# Shaping a minibinder for a NUDIX hydrolase

How do you grip a surface that is greasy and polar at once? Our site, on a NUDIX hydrolase from an unclassified Intrasporangium, offers exposed hydrophobic side chains, backbone groups that need hydrogen bonds, and a charged rim. A binder has to cover the greasy parts while giving the polar groups partners to replace the water they lose.

Here is the target: MSPSDMAGRSGLSAPIGSGEDVVEEWRSHPVLDSRLVFEGLIFDVRRDRVDLGDGGVVTRDYIEHPGAVAVLALREVGGAPHVLLIQQYRHASTGFVWELPAGLLDVAGEPPWQAASRELAEEVDLLADDWHVLADDVTSPGAFGETVRVFLARGLHDVPDADRHERTAEEMTLRPLWVPLDDAVEAALAGRISNSATLVGLLAAHASRSGGWASLRPRDAAWPAREAQAARR

And here is our starting minibinder, 76 residues long: SDFDDLSDADKALVIALALLDASYAYDNGLEEDNTLTMEIRFYSEDLDESTDYVVIVVRNDDGSYDYTIYVSSEEN

The two are predicted to dock like this:
């Protein structure tokens, strides 16, 4: 095939589209065989034989994950919006990483926003009156089936002292910090924040706030990636 | 099949997956005790069977893990 026969397919000649063209499809190629190789406490490992059509039949081992939620808790301090960040040691990443309050979707039947509310209360002793979806994140699609929904939580107030969660082990090293939203975004852009859900949450909140919060979705908005994973099981 | 009846490759895989799962649970605050009891299921291609195991993971003071693995009782 000559270079001229390939003109218009790639590089600078790739098609020009619009935002309307950017819509993900959450469907699978045909799965010819599927085995649950390992069923663990948190992770399952599944092995599928998948018919890619012209790409042939392939084997894919991948991790099934319950999914997760993260919370960008936002309040006004001195007339400026502030977010709550937590610093947590993550040995697998070899670092003290700035994160949003977060947790796994490991309670059957619990709506994601309620899981987020529970985690916010447990990790940082906060409750929120208003919940919206900021963003959905497929964190490492090559082999890890983790999906994360990032919520915006507003109307914040304290968990009463008598009801507060007791922290243990790694939780005892959590360091919460209220940061002006603009300062947190600046830190992210300067490379001082590396956690993906934190980056996604901060940048989505920045963009959404710039548009008067018009892009926010309801707390129970459809979550196509997670729904597609659930339908496969 | 008893854990010791698995091939060396399958044994290594079960241990690696169980300990990774346990480490993930501890890192995310899902377990508070130094001893974690897990029920797992593993499919052995060599044996063409799935077996339920109980894995007991103990976190030592130096950060190392000890573990014991045995077949889960079905109806005893």
């Amino acid at each position: 095939m000559s270079p001229s026969d390939m003109a218009g397919r790639s590089g600078l000649s790739a098609p020009i589209g619009s935002g309307e063209d950017v819509v993900e499809e959450w469907r699978s190629h045909p799965v010819l065989d599927s085995r649950l190789v390992f069923e663990g406490l948190i992770f399952d490992v599944r092995r599928d034989r998948v018919d890619l059509g012209d790409g042939g039949v392939v084997t894919r081992d991948y991790i099934e994950h319950p999914g997760a939620v993260a919370v960008l808790a936002l309040r006004e301090v001195g007339g400026a919006p502030h977010v709550l960040l937590i610093q947590q040691y993550r040995h697998a990443s070899t670092g003290f990483v700035w994160e949003l309050p977060a947790g796994l979707l490991d309670v059957a039947g619990e709506p994601p926003w309620q899981a987020a509310s529970r985690e916010l209360a447990e990790e940082v002793d906060l409750l929120a009156d208003d919940w919206h979806v900021l963003a959905d994140d497929v964190t490492s699609p090559g082999a890890f089936g983790e999906t994360v929904r990032v919520f915006l939580a507003r109307g914040l107030h304290d968990v009463p002292d008598a009801d507060r969660h007791e922290r243990t082990a790694e939780e005892m090293t959590l360091r919460p910090l209220w940061v002006p939203l603009d300062d947190a975004v600046e830190a992210a852009l300067a490379g001082r924040i590396s956690n993906s859900a934190t980056l996604v949450g901060l940048l989505a909140a920045h963009a959404s706030r710039s548009g008067g919060w018009a892009s926010l979705r309801p707390r129970d908005a459809a979550w196509p990636a997670r729904e597609a994973q659930a339908a496969r099981r | 099949s008893d854990f010791d009846d698995l091939s060396d490759a399958d044994k290594a895989l079960v241990i690696a997956l169980a300990l990774l799962d346990a480490s993930y649970a501890y890192d995310n605050g899902l377990e508070e005790d130094n001893t974690l009891t897990m029920e797992i299921r593993f499919y052995s291609e060599d044996l063409d069977e799935s077996t339920d195991y109980v894995v007991i993971v103990v976190r030592n003071d130096d950060g190392s893990y000890d573990y014991t693995i045995y077949v889960s009782s079905e109806e005893n």

Every structure here is predicted, and every effect on binding is computed from those models rather than measured.

The binder's first helix places Asp21 against the target's Leu41, Ile42 and Phe43, and Tyr24 against target His65. Its first strand pairs, backbone to backbone, with target Val37 and Glu39. Each mutant is built on, and compared with, the best design so far, which we call the template.

## Tyr24Glu + Asn28Gln + Ile40Ala + Asp48Asn

Tyr24Glu + Asn28Gln + Ile40Ala + Asp48Asn: a worse binder, by prediction. Glu24 keeps the hydrogen bond to target His65 but loses the ring's packing against His65 and Leu104. Gln28 reaches that leucine, Ala40 still meets target Phe38, and Asn48 gives up a salt bridge to target Arg35. Reduced hydrophobic cover may be the cost, though we cannot single out a substitution. The template stays.

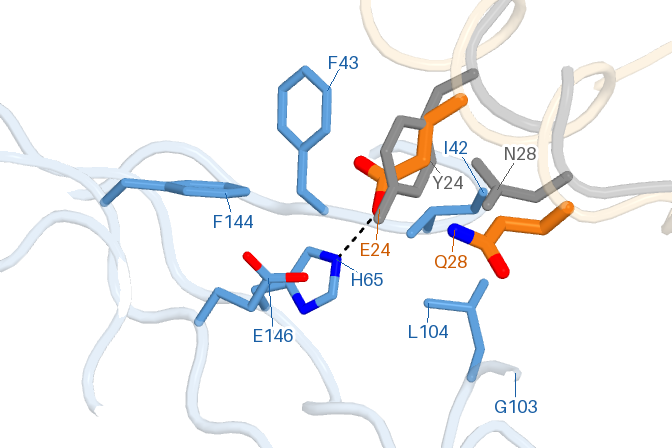
Tyr24Glu and Asn28Gln near target Ile42, His65 and Leu104, with old side chains gray, new ones orange and target residues blue. Here and below, any dashes link polar atoms that lie close in one sampled model; the text counts only contacts that most of the models share.

## Leu30Val

The binder bearing Leu30Val is predicted to stick to the target better than the template. In this binder loop, leucine touches target Ile42 and Leu104, while the shorter valine keeps only Ile42. Elsewhere, binder Tyr43 and Asp48 lose their polar links to target Arg35. These losses do not explain the gain, but Val30 joins the template.

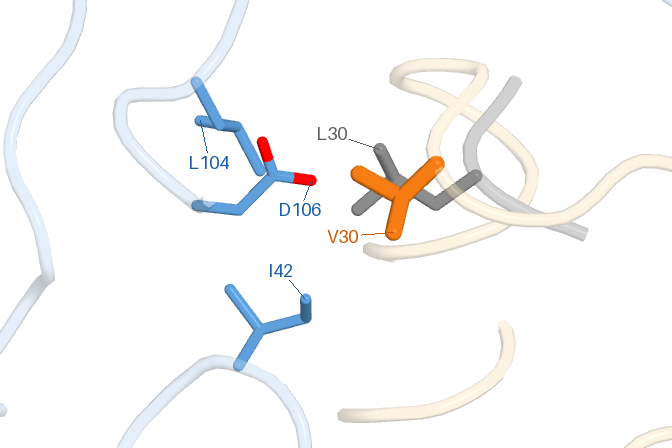
Leu30Val beside target Ile42, Leu104 and Asp106.

## Tyr43Trp

Here's the takeaway for Tyr43Trp: predicted binding improves. Either residue, on the first strand, lies against target Arg35 and Val37 and makes a backbone hydrogen bond to Val37. The broader indole may cover them better, and the salt bridge from binder Asp48 to that arginine returns. We carry Trp43 forward.

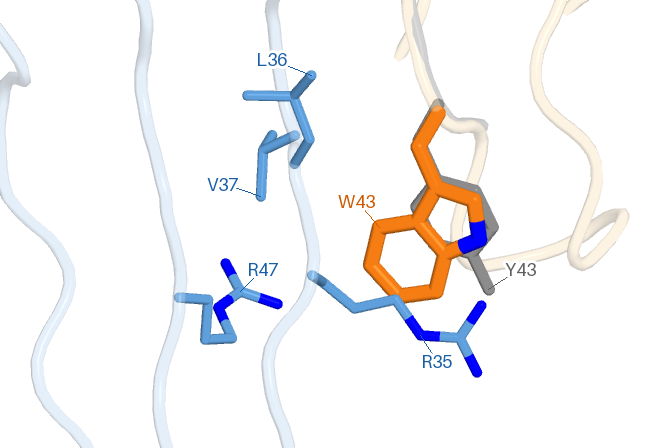
Tyr43Trp with target Arg35, Val37 and Arg47.

## Glu32Ala + Arg41Phe + Phe42Leu + Asp48Gly

With Glu32Ala + Arg41Phe + Phe42Leu + Asp48Gly present, the binder's hold is expected to loosen sharply. In the template, Glu32 hydrogen-bonds to target Thr168, Arg41 pairs with the backbone of target Glu39, Phe42 grazes target Val37, and Asp48 bridges to target Arg35. The mutant cannot be placed reliably, so we cannot tell which change matters. We keep none.

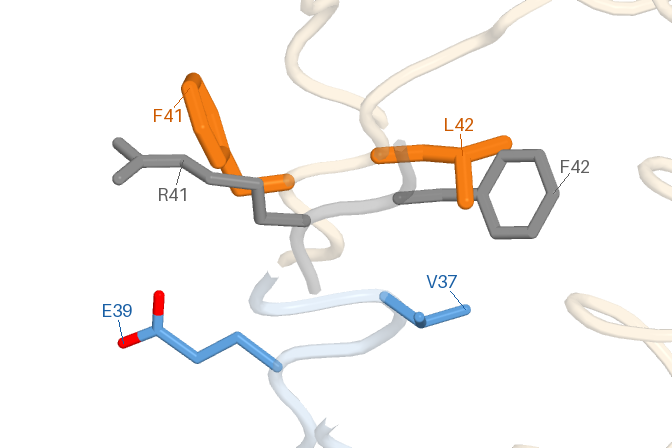
Arg41Phe and Phe42Leu laid onto the template's pose, near target Val37 and Glu39.

## Tyr26Trp

After Tyr26Trp, the computed affinity is about the same. Either ring on this helix position only brushes target Glu170, so extra bulk probably has little to work with. Binder Glu32 switches its hydrogen bond from target Thr168 to His165. The template keeps tyrosine.

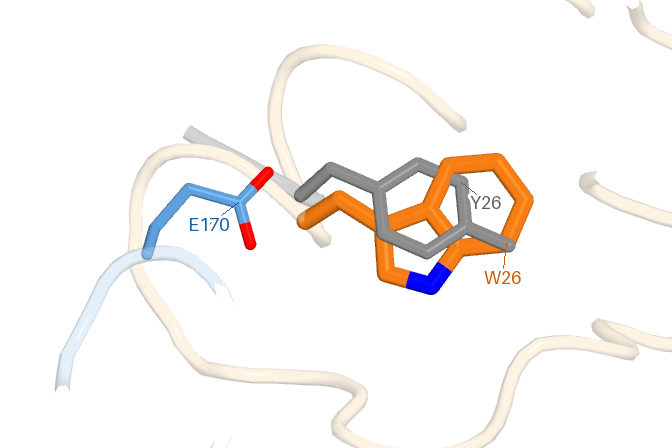
Tyr26Trp beside target Glu170.

## Ile40Phe

Ile40Phe: a far worse binder in the prediction. This strand position still contacts target Phe38, but binder Leu36 loses touch with target Leu41. Perhaps the ring is too bulky for the space that isoleucine fills and shifts the strand. Ile40 stays.

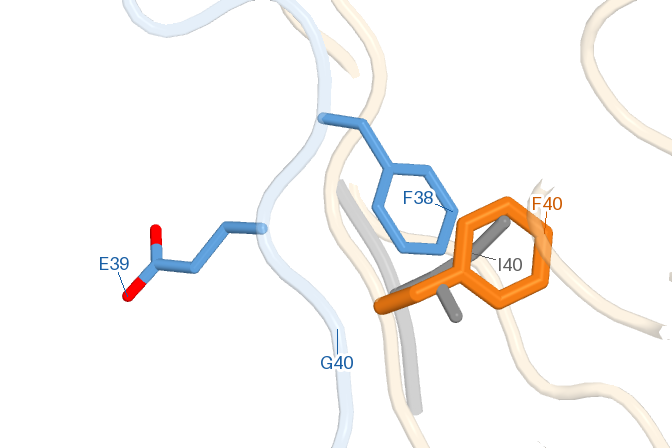
Ile40Phe with target Phe38, Glu39 and Gly40.

## Asp21Tyr

The binder bearing Asp21Tyr is modelled as sticking far worse than the template. Asp21 nestles against the target loop and hydrogen-bonds to the backbone of Leu41, Ile42 and Phe43. A compact carboxylate suits a cluster of backbone NH groups, and a bulky phenol presumably cannot stand in for it. No dependable pose emerges, and we keep aspartate.

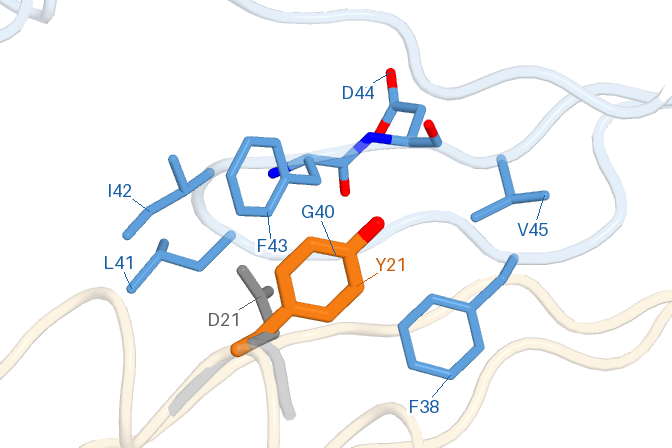
Asp21Tyr near target Gly40, Leu41, Ile42 and Phe43.

## Tyr24Arg + Asp27Gln + Glu32Gln + Glu45Leu

Here's the takeaway for Tyr24Arg + Asp27Gln + Glu32Gln + Glu45Leu: computed binding deteriorates greatly. We remove the Tyr24 ring and three negative charges, including the partners of target Arg90 and Arg47, binder Asp27 and Glu45. Both packing and charge pairing may suffer, but the mutant's placement is too uncertain to say. The template stands.

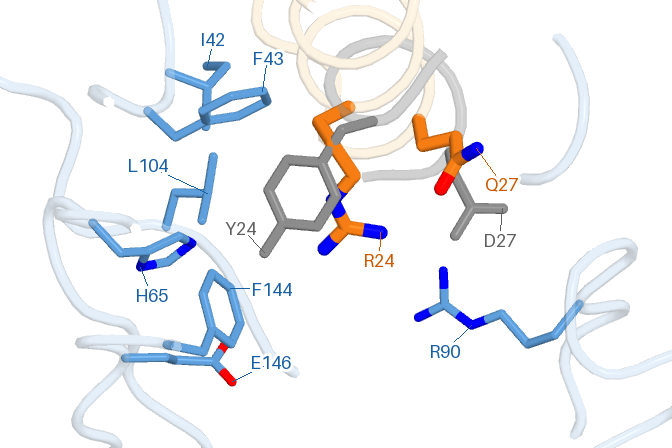
Tyr24Arg and Asp27Gln among target Ile42, His65, Arg90 and Leu104.

## Leu36Tyr

Once Leu36Tyr is present, the binder's predicted hold loosens a great deal. Leucine on the first strand rests against target Leu41, whereas tyrosine finds no stable contact. Binder Met38 also leaves Leu41, and binder Arg59 loses its salt bridge to target Glu170. The long, polar-tipped ring seems a poor fit for this patch, and Leu36 remains.

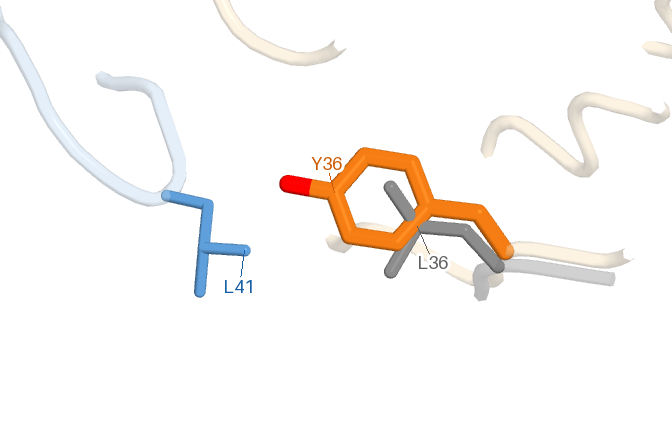
Leu36Tyr with target Leu41.

## Asp27Tyr

After Asp27Tyr, the modelled affinity is lower. From the helix, tyrosine hydrogen-bonds to target Arg90 and lies against both Arg90 and Glu170. However, aspartate's salt bridge to Arg90 is gone, as is the one from binder Arg59 to Glu170. The added packing apparently does not repay the lost charge pairs. We retain Asp27.

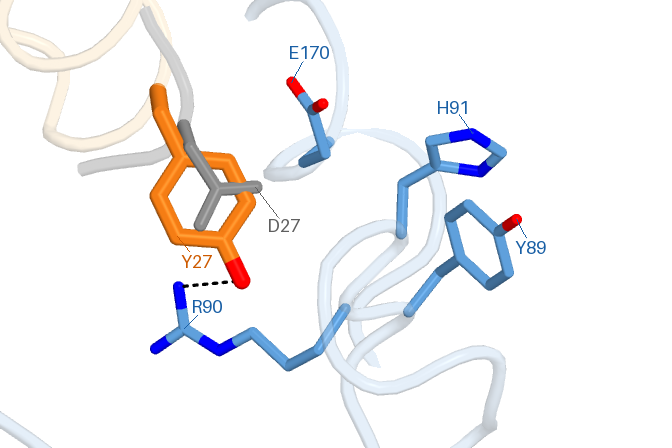
Asp27Tyr near target Tyr89, Arg90 and Glu170.

## Tyr24Arg + Tyr26Arg + Gly29Glu + Ile40Leu

Tyr24Arg + Tyr26Arg + Gly29Glu + Ile40Leu: a much worse binder, as computed. Two helix rings become cations, a loop glycine near target Glu171 becomes acidic, and the side chain facing target Phe38 changes shape. Lost packing or charge repulsion could contribute, but without a trustworthy pose these are guesses. Nothing carries forward.

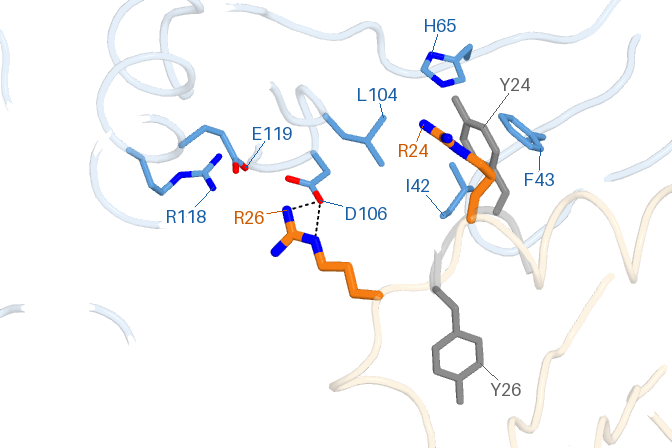
Tyr24Arg and Tyr26Arg with target Ile42, His65, Leu104 and Asp106.

## Ala12Glu + Met38Phe + Glu39Pro + Val71Leu

The binder bearing Ala12Glu + Met38Phe + Glu39Pro + Val71Leu is expected to stick better than the template. Binder positions 12 and 71 make no lasting target contact, and position 39 only skims target Glu39 and Gly40, before and after. The binder's new Phe38 takes over methionine's contact with target Leu41. A rigid ring may cover that leucine better, but no mutant tests it alone. All four enter the template.

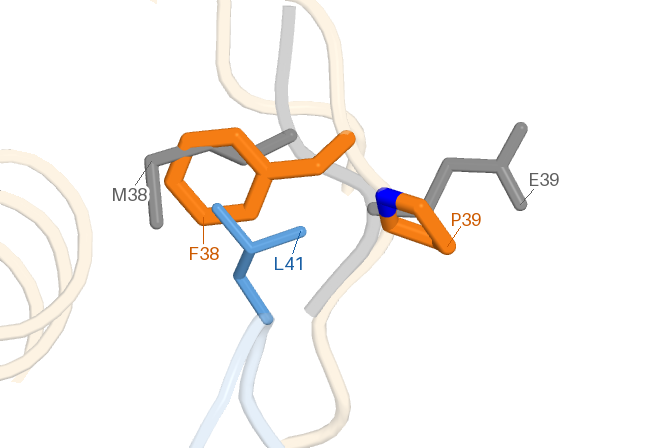
Met38Phe and Glu39Pro beside target Leu41.

## Leu17Gly + Tyr24Lys + Gly29Ser + Arg41Tyr

Here's the takeaway for Leu17Gly + Tyr24Lys + Gly29Ser + Arg41Tyr: predicted binding deteriorates severely. Glycine removes the side chain that covers target Phe38 and Val45 and may weaken the helix, while lysine replaces the ring beside target His65. The model settles on no convincing complex, and the loop and strand substitutions could also matter. The template is unchanged.

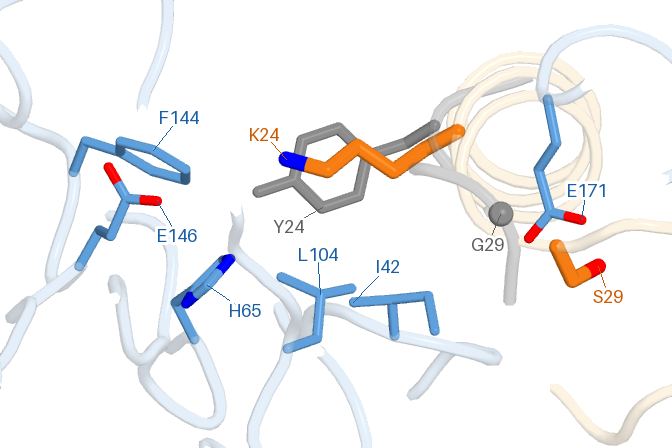
Tyr24Lys and Gly29Ser laid onto the template's pose, with target Ile42, His65, Leu104 and Glu171.

## Asp21Asn + Ala25Lys + Ile40Phe + Arg59Asn

With Asp21Asn + Ala25Lys + Ile40Phe + Arg59Asn in place, the computed hold loosens greatly. Asn21 preserves the backbone hydrogen bonds but no longer packs against target Leu41 and Ile42, which Lys25 now touches. Asn59 loses the bridge to target Glu170, and binder Val30 loses its packing. Ile40Phe is already very costly alone, so we cannot judge the other three. We adopt none.

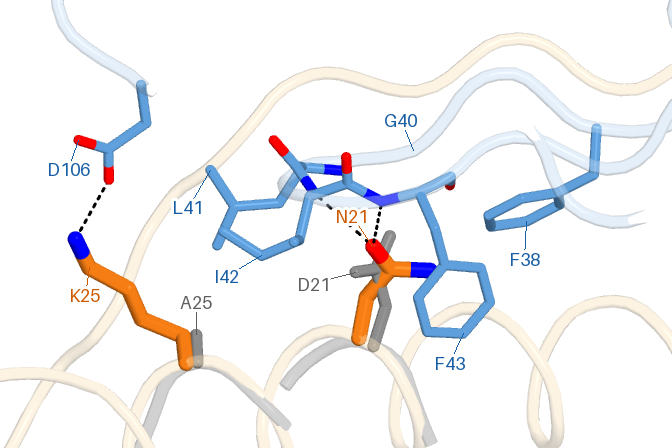
Asp21Asn and Ala25Lys near target Gly40, Leu41, Ile42 and Phe43.

## Phe42Leu

After Phe42Leu, the predicted affinity is far lower. Phenylalanine hardly meets target Val37, and leucine actually gains contact with target Phe38, so the contacts do not explain the drop. The ring may support the binder's own fold, which could also bear on the earlier mutant containing this substitution. Phe42 stays.

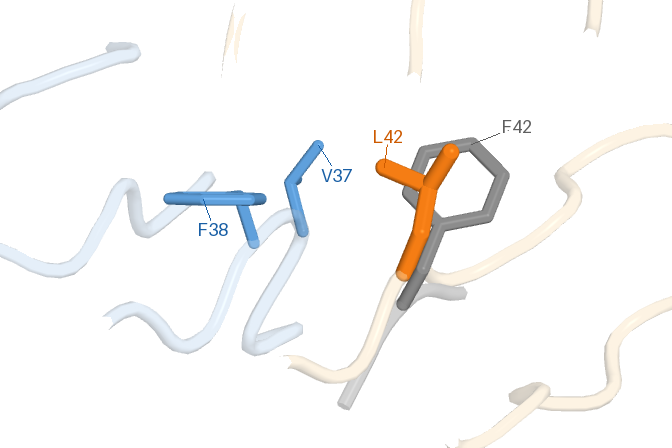
Phe42Leu with target Val37 and Phe38.

## Leu36His

Leu36His: a worse binder, according to the model. Histidine maintains contact with target Leu41, but offers a polar ring to a hydrocarbon surface. Together with the tyrosine result, this suggests that the position prefers an aliphatic side chain. We keep leucine.

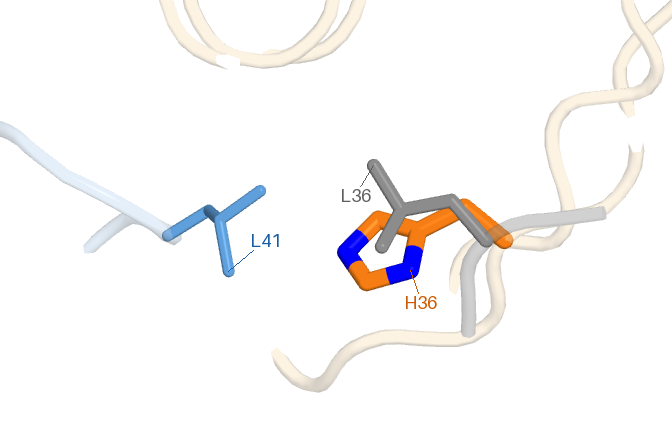
Leu36His beside target Leu41.

## What this target asks of a binder

The best design carries Ala12Glu + Leu30Val + Met38Phe + Glu39Pro + Tyr43Trp + Val71Leu. It is predicted to bind far better than the start, with a confidently modelled interface.

Its sequence is: SDFDDLSDADKELVIALALLDASYAYDNGVEEDNTLTFPIRFWSEDLDESTDYVVIVVRNDDGSYDYTIYLSSEEN

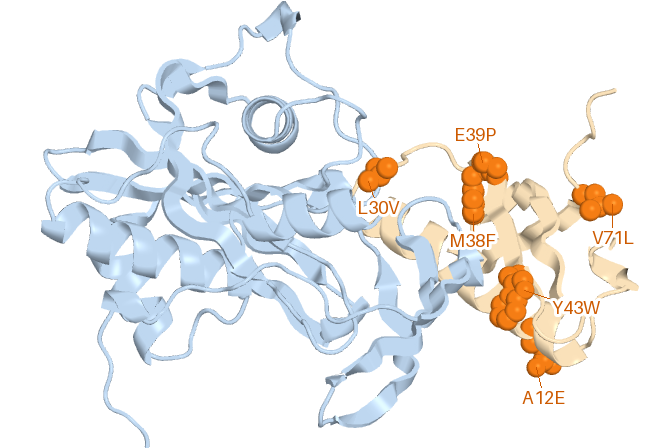
The final complex, with the target pale blue, the binder pale orange and side chains that differ from the start as orange spheres.

On the binder's helix, the predictions favor a small carboxylate at 21, facing the backbone of target Leu41 through Phe43, and an acid at 27 for target Arg90. They also favor keeping Leu17 over target Phe38 and Tyr24 against target Ile42, His65 and Leu104, although those two positions change only in combination. In the following loop, valine is preferred to leucine at 30.

Along the binder's strand, they favor backbone pairing with closely fitted hydrophobic side chains: Leu36 and perhaps Phe38 on target Leu41, Ile40 on target Phe38, and Trp43 across target Arg35 and Val37. At the rim, binder Glu45, Asp48 and Arg59 pair with target Arg47, Arg35 and Glu170, though their separate worth is untested.

The predictions argue against bulky rings at 21 and 40, polar rings at 36, and trading the charge at 27 for packing. They also caution against replacing binder Phe42 simply because it makes so little contact with the target.